Researcher: The target is a DUF427 domain-containing protein from Kordiimonas: MPVKHNNETVNGPGYAKNPDHQVNCENVTIDIKVSAAGVLLSRAQNAILLTETGYSPQYYVPRSAINFDALKEISLSTYCPFKGQARYWAIKDDEEDTPVLWGYDDPYLEVKQLSACAAFYTDRVEFRVTE

The starting nanobody, numbered sequentially along its chain, is: QVQLVETGGGLVQPGGSLKLSCAASGSLSDFGAIGWYRQAPGKQRELVATMDSGGRTNSEDSVKGRFTISRDNAKNTVYLQMNSLKPEDTAVYYCNALGYPGRTANYWGQGTQVTVSS

In silico complex, binder last:
Amino acid sequence: MPVKHNNETVNGPGYAKNPDHQVNCENVTIDIKVSAAGVLLSRAQNAILLTETGYSPQYYVPRSAINFDALKEISLSTYCPFKGQARYWAIKDDEEDTPVLWGYDDPYLEVKQLSACAAFYTDRVEFRVTE
Amino acid sequence: QVQLVETGGGLVQPGGSLKLSCAASGSLSDFGAIGWYRQAPGKQRELVATMDSGGRTNSEDSVKGRFTISRDNAKNTVYLQMNSLKPEDTAVYYCNALGYPGRTANYWGQGTQVTVSS
């Protein structure tokens, strides 16, 4: 399905108030395996390593490498003035709807490559990284 | 540690109105979203309405047009205006504040009872 790219030429508005904030996206060749309760959620051979002021580094894996059949979108949204509007997924059978994955469909220019990727809560899934 | 305190619940007749308040002990700008969930006896807790830090709202279909979420950043308070109340809206209403993606912050209030009955 086509993705609406309204923000891809728009700088994050957060920089007006926080001009020293830094976000960096680096393409990395890395083997990532993600599972929960014996179900494979993702196997990826590349990712974006995102580093950002005030946060630990985060791996964003390509959405094409994510088993969305094992996940459900939940009615949760947050907004980051540096990245855009986030949406969330939970494990399909999780009655608590605990989010395990988030993504930005229309991220701002500085992080436009995140639109094709999503990131896991690594403390809520079995997340393994090998180089 | 952030505390969330709900007030404004009570007993109301069908068709009536209530306004719920959720006072946060910290700045609302520290969260990616804040909002309201509800849980009726014997049912799962469900989303009612949320507002992200940019002011975008999301609400369950059954309350659209009847419930309005708003906030006052100076008071660190979020509100749920509930109009045209129905017996099906009877539940405990919980305030929730969620950190930005990748943060573990997920705070819940203790809840306030809303009862819609003749």

Modeller: All structures and outcomes here come from computation, not laboratory measurement.

Researcher: The first step puts asparagine in place of the binder's Gly32, glutamine in place of Arg56 and Asn58, and alanine in place of Pro101. How does it fare?

Modeller: It ranks worse than the start and has no reliable pose. Originally, Arg56 in CDR2 hydrogen-bonds to target Gln85, and Pro101 in CDR3 rests against target Tyr88 and Trp102. Either loss could matter, but the mutations cannot be separated.

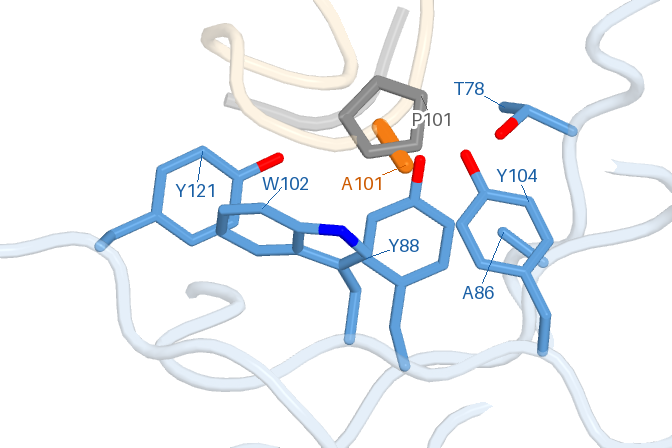
Alanine in place of Pro101 near target Tyr88 and Trp102, with the old side chain gray, the new orange and target residues blue. Here and below, any dashes link polar atoms that lie close in one sampled model; the discussion ignores those that don't recur across predictions.

Researcher: What about tyrosine in place of Asp52, with methionine in place of Pro101?

Modeller: This also ranks worse, its placement uncertain. Asp52 in CDR2 lies against target Thr78 and Tyr79 and hydrogen-bonds to Gln85; a bulky ring may not fit there.

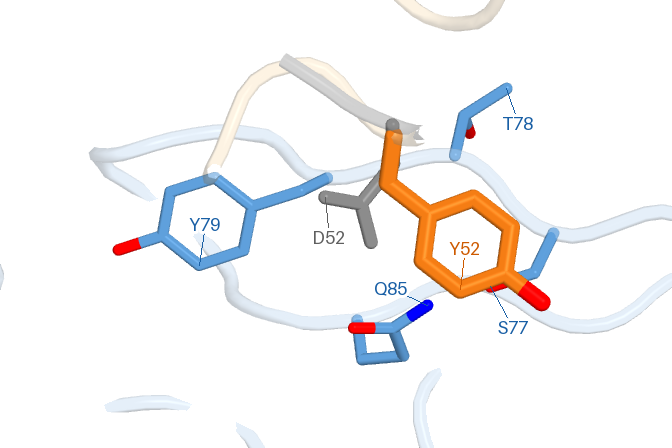
Tyrosine in place of Asp52 near target Thr78, Tyr79 and Gln85, overlaid on the earlier pose.

Researcher: Tyrosine in place of the binder's Gly54, and threonine in place of Arg103?

Modeller: The pair ranks worse, without a dependable pose. Arg103 in CDR3 both packs against and hydrogen-bonds to target Tyr55, which threonine may be too short to reach.

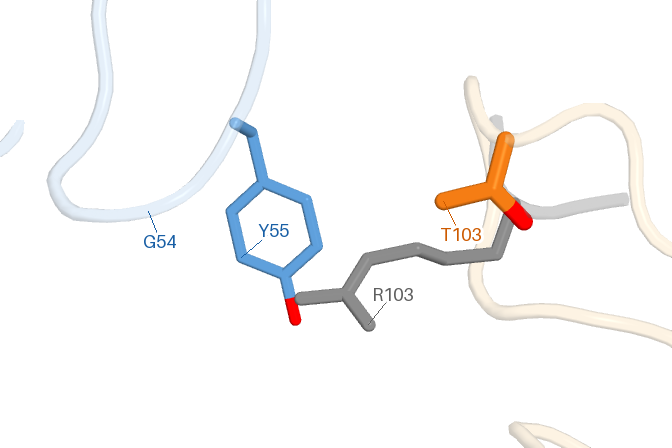
Threonine in place of Arg103 beside target Gly54 and Tyr55.

Researcher: And histidine in place of Gly32, alone?

Modeller: That ranks worse and leaves the pose unresolved. Gly32 in CDR1 grazes target Thr78 and Tyr79, so there may be too little room for a ring.

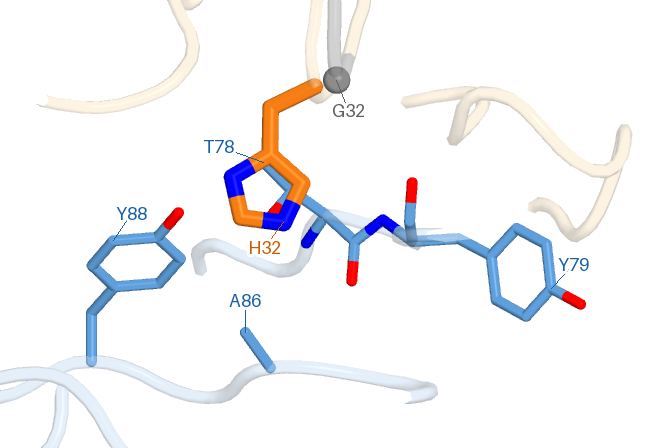
Histidine in place of Gly32 near target Thr78 and Tyr79, overlaid on the earlier pose.

Researcher: How about glycine in place of Ala33?

Modeller: It ranks better and becomes the incumbent. Either residue only brushes target Ser77 and Thr78. The gains lie elsewhere: binder Gln44 meets target Glu96, binder Thr50 hydrogen-bonds to the target's Ser75 backbone, and binder Leu98 reaches target Thr78. Dropping the methyl perhaps lets the nanobody settle differently.

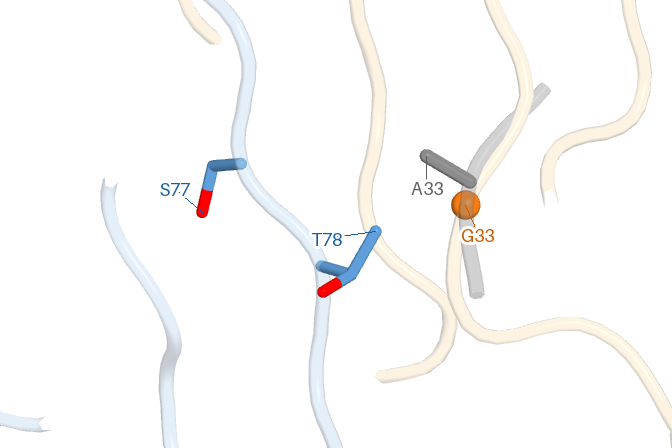
Glycine in place of Ala33 beside target Ser77 and Thr78.

Researcher: On that background, glycine in place of Tyr100?

Modeller: The result ranks far worse, with no trustworthy pose. This CDR3 ring covers target Tyr79, Cys80 and Pro81, and in this setting nothing seems to make up for its removal.

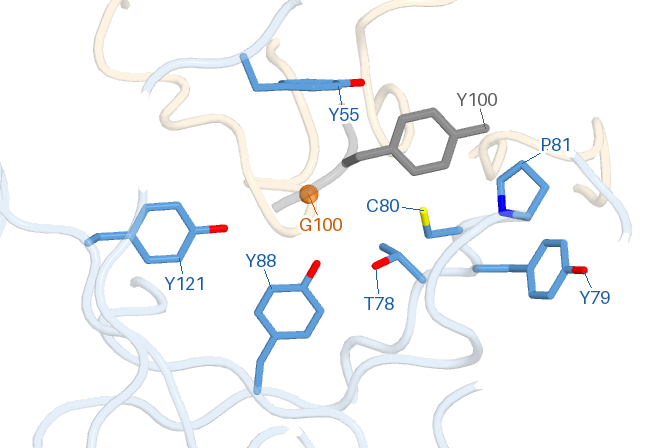
Glycine in place of Tyr100 near target Tyr79, Cys80 and Pro81.

Researcher: Suppose we put valine in place of Ile34, aspartate in place of Gly55, asparagine in place of Arg56 and proline in place of Tyr100.

Modeller: Those rank far worse, and no clear pose emerges. Binder Ile34 and Gly55 have no steady target contact, so suspicion falls on losing Tyr100's ring or Arg56's packing against target Gln85, though neither is isolated.

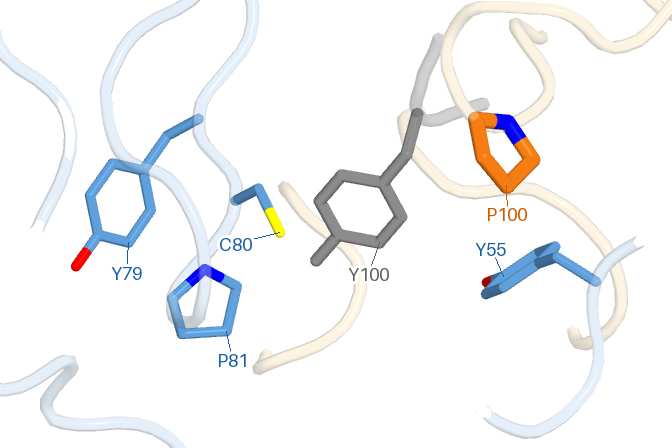
Proline in place of Tyr100 near target Tyr79, Cys80 and Pro81.

Researcher: What of glutamine in place of Gly33 and Gly102, lysine in place of the binder's Gly54, and histidine in place of Leu98?

Modeller: The set ranks worse and cannot be placed reliably. Three glycines at the target's surface acquire long side chains, which may crowd it. Histidine also brings polarity where Leu98 in CDR3 meets target Leu76 and Thr78.

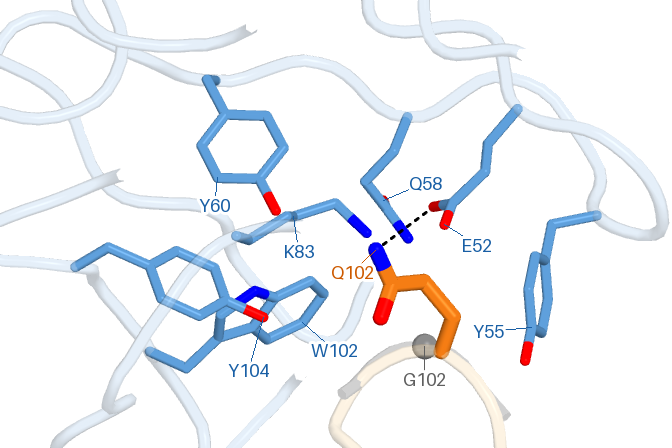
Glutamine in place of Gly102 near target Tyr55, Gln58 and Trp102.

Researcher: Aspartate in place of Ser53, with isoleucine in place of Arg103?

Modeller: Together they rank far worse, the pose again uncertain. Ser53 in CDR2 hydrogen-bonds to the target's Tyr79 backbone, and Arg103 to target Tyr55. Aspartate normally cannot donate a hydrogen bond, and isoleucine's side chain forms none, so both links may suffer.

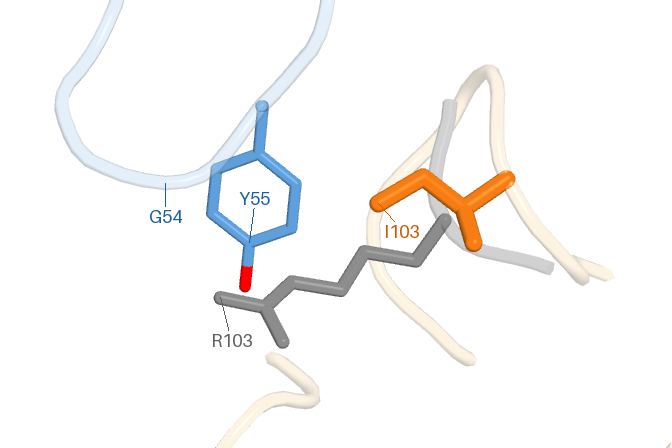
Isoleucine in place of Arg103 beside target Gly54 and Tyr55.

Researcher: Next come alanine in place of Gly33, asparagine in place of Arg56, phenylalanine in place of Leu98 and glycine in place of Tyr100.

Modeller: This ranks far better, and all four pass into the new incumbent. Phe98 keeps leucine's contacts with target Leu76 and Thr78 and extends to Tyr88 and Pro99, a patch suited to a broad nonpolar ring. Gly100 gives up tyrosine's packing, but its backbone hydrogen-bonds to target Tyr121. Ala33 and Asn56 touch only lightly.

Elsewhere, binder Arg45 forms a salt bridge with target Glu96, Arg103 bonds to the target's Gly54 backbone, and the binder's Thr104 backbone bonds to target Arg124. The earlier contacts of binder Gln44 and Thr50 go, as does a backbone bond between Gly32 and target Tyr79. Since Gly100 alone ranks far worse, its effect evidently depends on its companions, plausibly Phe98.

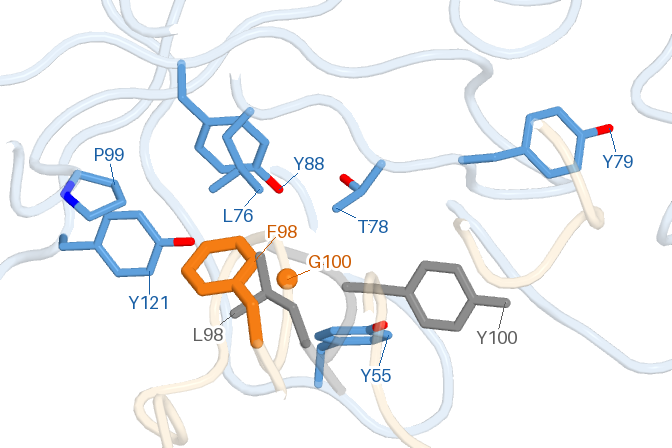
Phenylalanine in place of Leu98 and glycine in place of Tyr100, among target Leu76, Thr78, Tyr88, Pro99 and Tyr121.

Researcher: Now leucine in place of Asp52, methionine in place of Ser53, glutamate in place of Phe98 and isoleucine in place of Pro101?

Modeller: That ranks far worse, with no convincing pose. It removes the polar groups bonding to target Gln85 and Tyr79, puts a charge at the largely nonpolar patch, and replaces the proline against target Trp102. Any could be responsible.

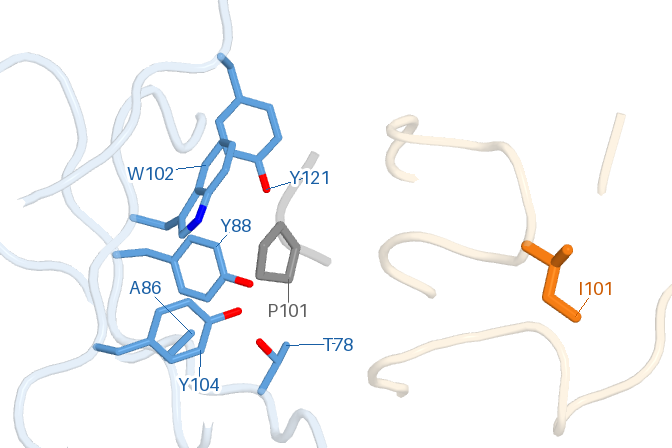
Isoleucine in place of Pro101 near target Tyr88 and Trp102, overlaid on the earlier pose.

Researcher: Tyrosine in place of Asp52, aspartate in place of Gly100, and lysine in place of Pro101 and Gly102?

Modeller: These too rank far worse and yield no settled pose. Three charged side chains enter a compact turn facing target Tyr88, Trp102 and Tyr121, where burying them is probably costly. Asp52's bond to target Gln85 is also at stake.

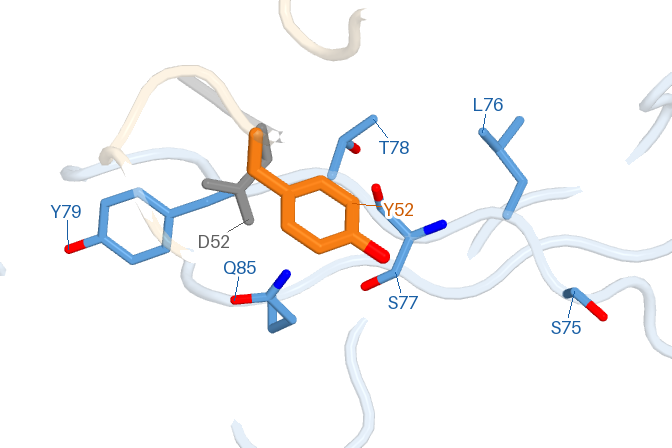
Tyrosine in place of Asp52 near target Thr78 and Gln85, overlaid on the earlier pose.

Researcher: What does isoleucine in place of Gly100 do?

Modeller: It ranks far worse. The backbone bond to target Tyr121 gives way to packing on Cys80, and the pose shifts. Binder Ala32's position, still glycine here, regains its backbone bond to target Tyr79, while Ala33 packs on target Thr78 and Asn56 bonds to target Gln85. However, the links to target Glu96, Gly54 and Arg124 disappear. The incumbent's arrangement seems to need glycine's small size or flexibility.

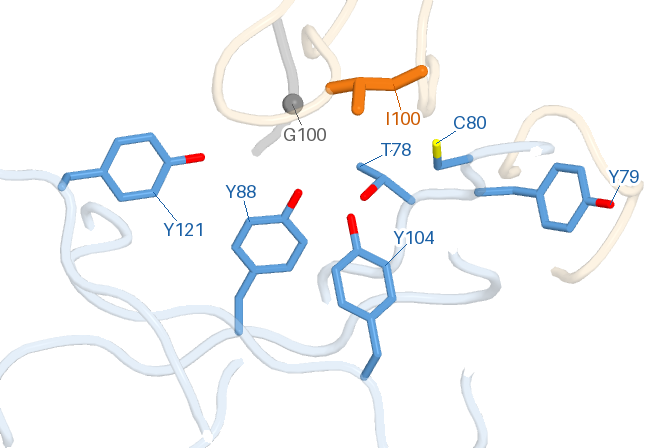
Isoleucine in place of Gly100 near target Cys80 and Tyr121.

Researcher: And alanine in place of Gly32, with isoleucine in place of Thr57?

Modeller: The pair ranks better and becomes the incumbent. Ala32 packs against target Thr78, which glycine only skims, and binder Asp52 gains a bond to the target's Tyr79 backbone. A methyl may fit where histidine seems too large. Binder position 57 has no steady contact before or after, but an indirect contribution remains possible.

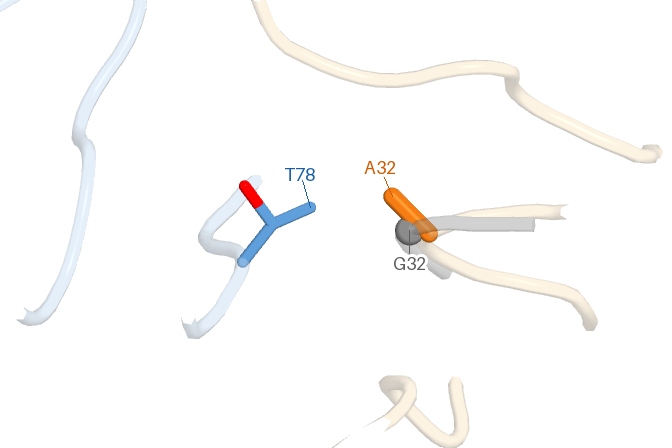
Alanine in place of Gly32 beside target Thr78.

Researcher: Leucine in place of Gly102?

Modeller: Far worse is how it ranks. Leucine packs against target Tyr55, Gln58 and Trp102, which glycine merely brushes, but binder Arg103 loses its hold on target Tyr55 and Gly54. The added bulk seems to displace a more useful neighbour.

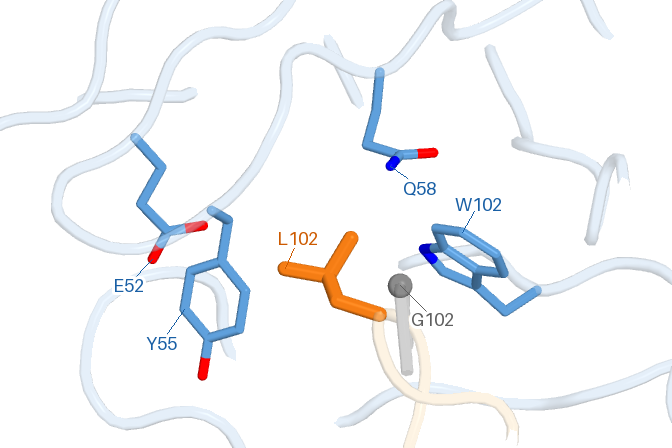
Leucine in place of Gly102 among target Tyr55, Gln58 and Trp102.

Researcher: Phenylalanine in place of Pro101, with asparagine in place of Gly102?

Modeller: They rank far worse, without a reliable pose. Proline's fit against target Tyr88 and Trp102, and glycine's flexibility beside it, may both be needed to shape the turn.

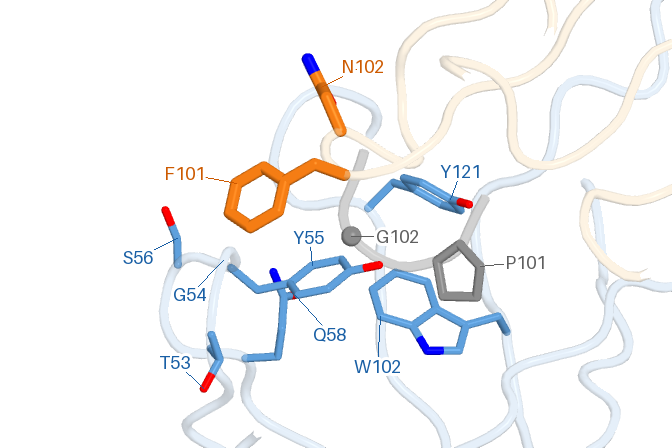
Phenylalanine in place of Pro101 and asparagine in place of Gly102 near target Tyr55 and Trp102, overlaid on the earlier pose.

Researcher: Which design is best overall?

Modeller: The incumbent carrying Ala32, Asn56, Ile57, Phe98 and Gly100, with the original Ala33 restored. It ranks far better than the start, and its predicted interface is well defined: QVQLVETGGGLVQPGGSLKLSCAASGSLSDFAAIGWYRQAPGKQRELVATMDSGGNINSEDSVKGRFTISRDNAKNTVYLQMNSLKPEDTAVYYCNAFGGPGRTANYWGQGTQVTVSS

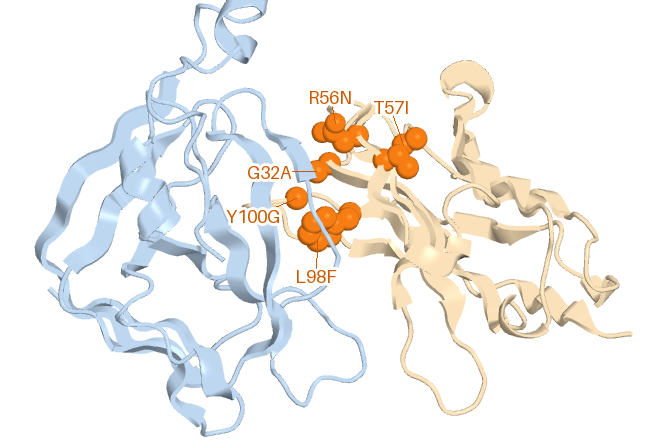
The whole final complex, with the target pale blue, the binder pale orange and side chains differing from the start as orange spheres.

Researcher: What does this target want from a binder?

Modeller: The predictions favor an aromatic ring at binder position 98, against target Leu76, Thr78, Tyr88 and Pro99. After it comes a Gly100-Pro101-Gly102 turn, bonding to target Tyr121 and packing on Tyr88 and Trp102. Binder Arg103 reaches target Gly54 and Tyr55, and the Thr104 backbone meets target Arg124.

Around target Thr78, Tyr79 and Gln85, they favor a small side chain at binder position 32 and short polar ones at 52 and 53. In the framework, Arg45 complements target Glu96 and Leu47 rests on target Ser75.

They disfavor a ring at 32 and, in this arrangement, bulky side chains at 100 or 102. Replacing Asp52, Ser53, Pro101 or Arg103 also looks unfavorable, though that evidence comes only from combined mutations.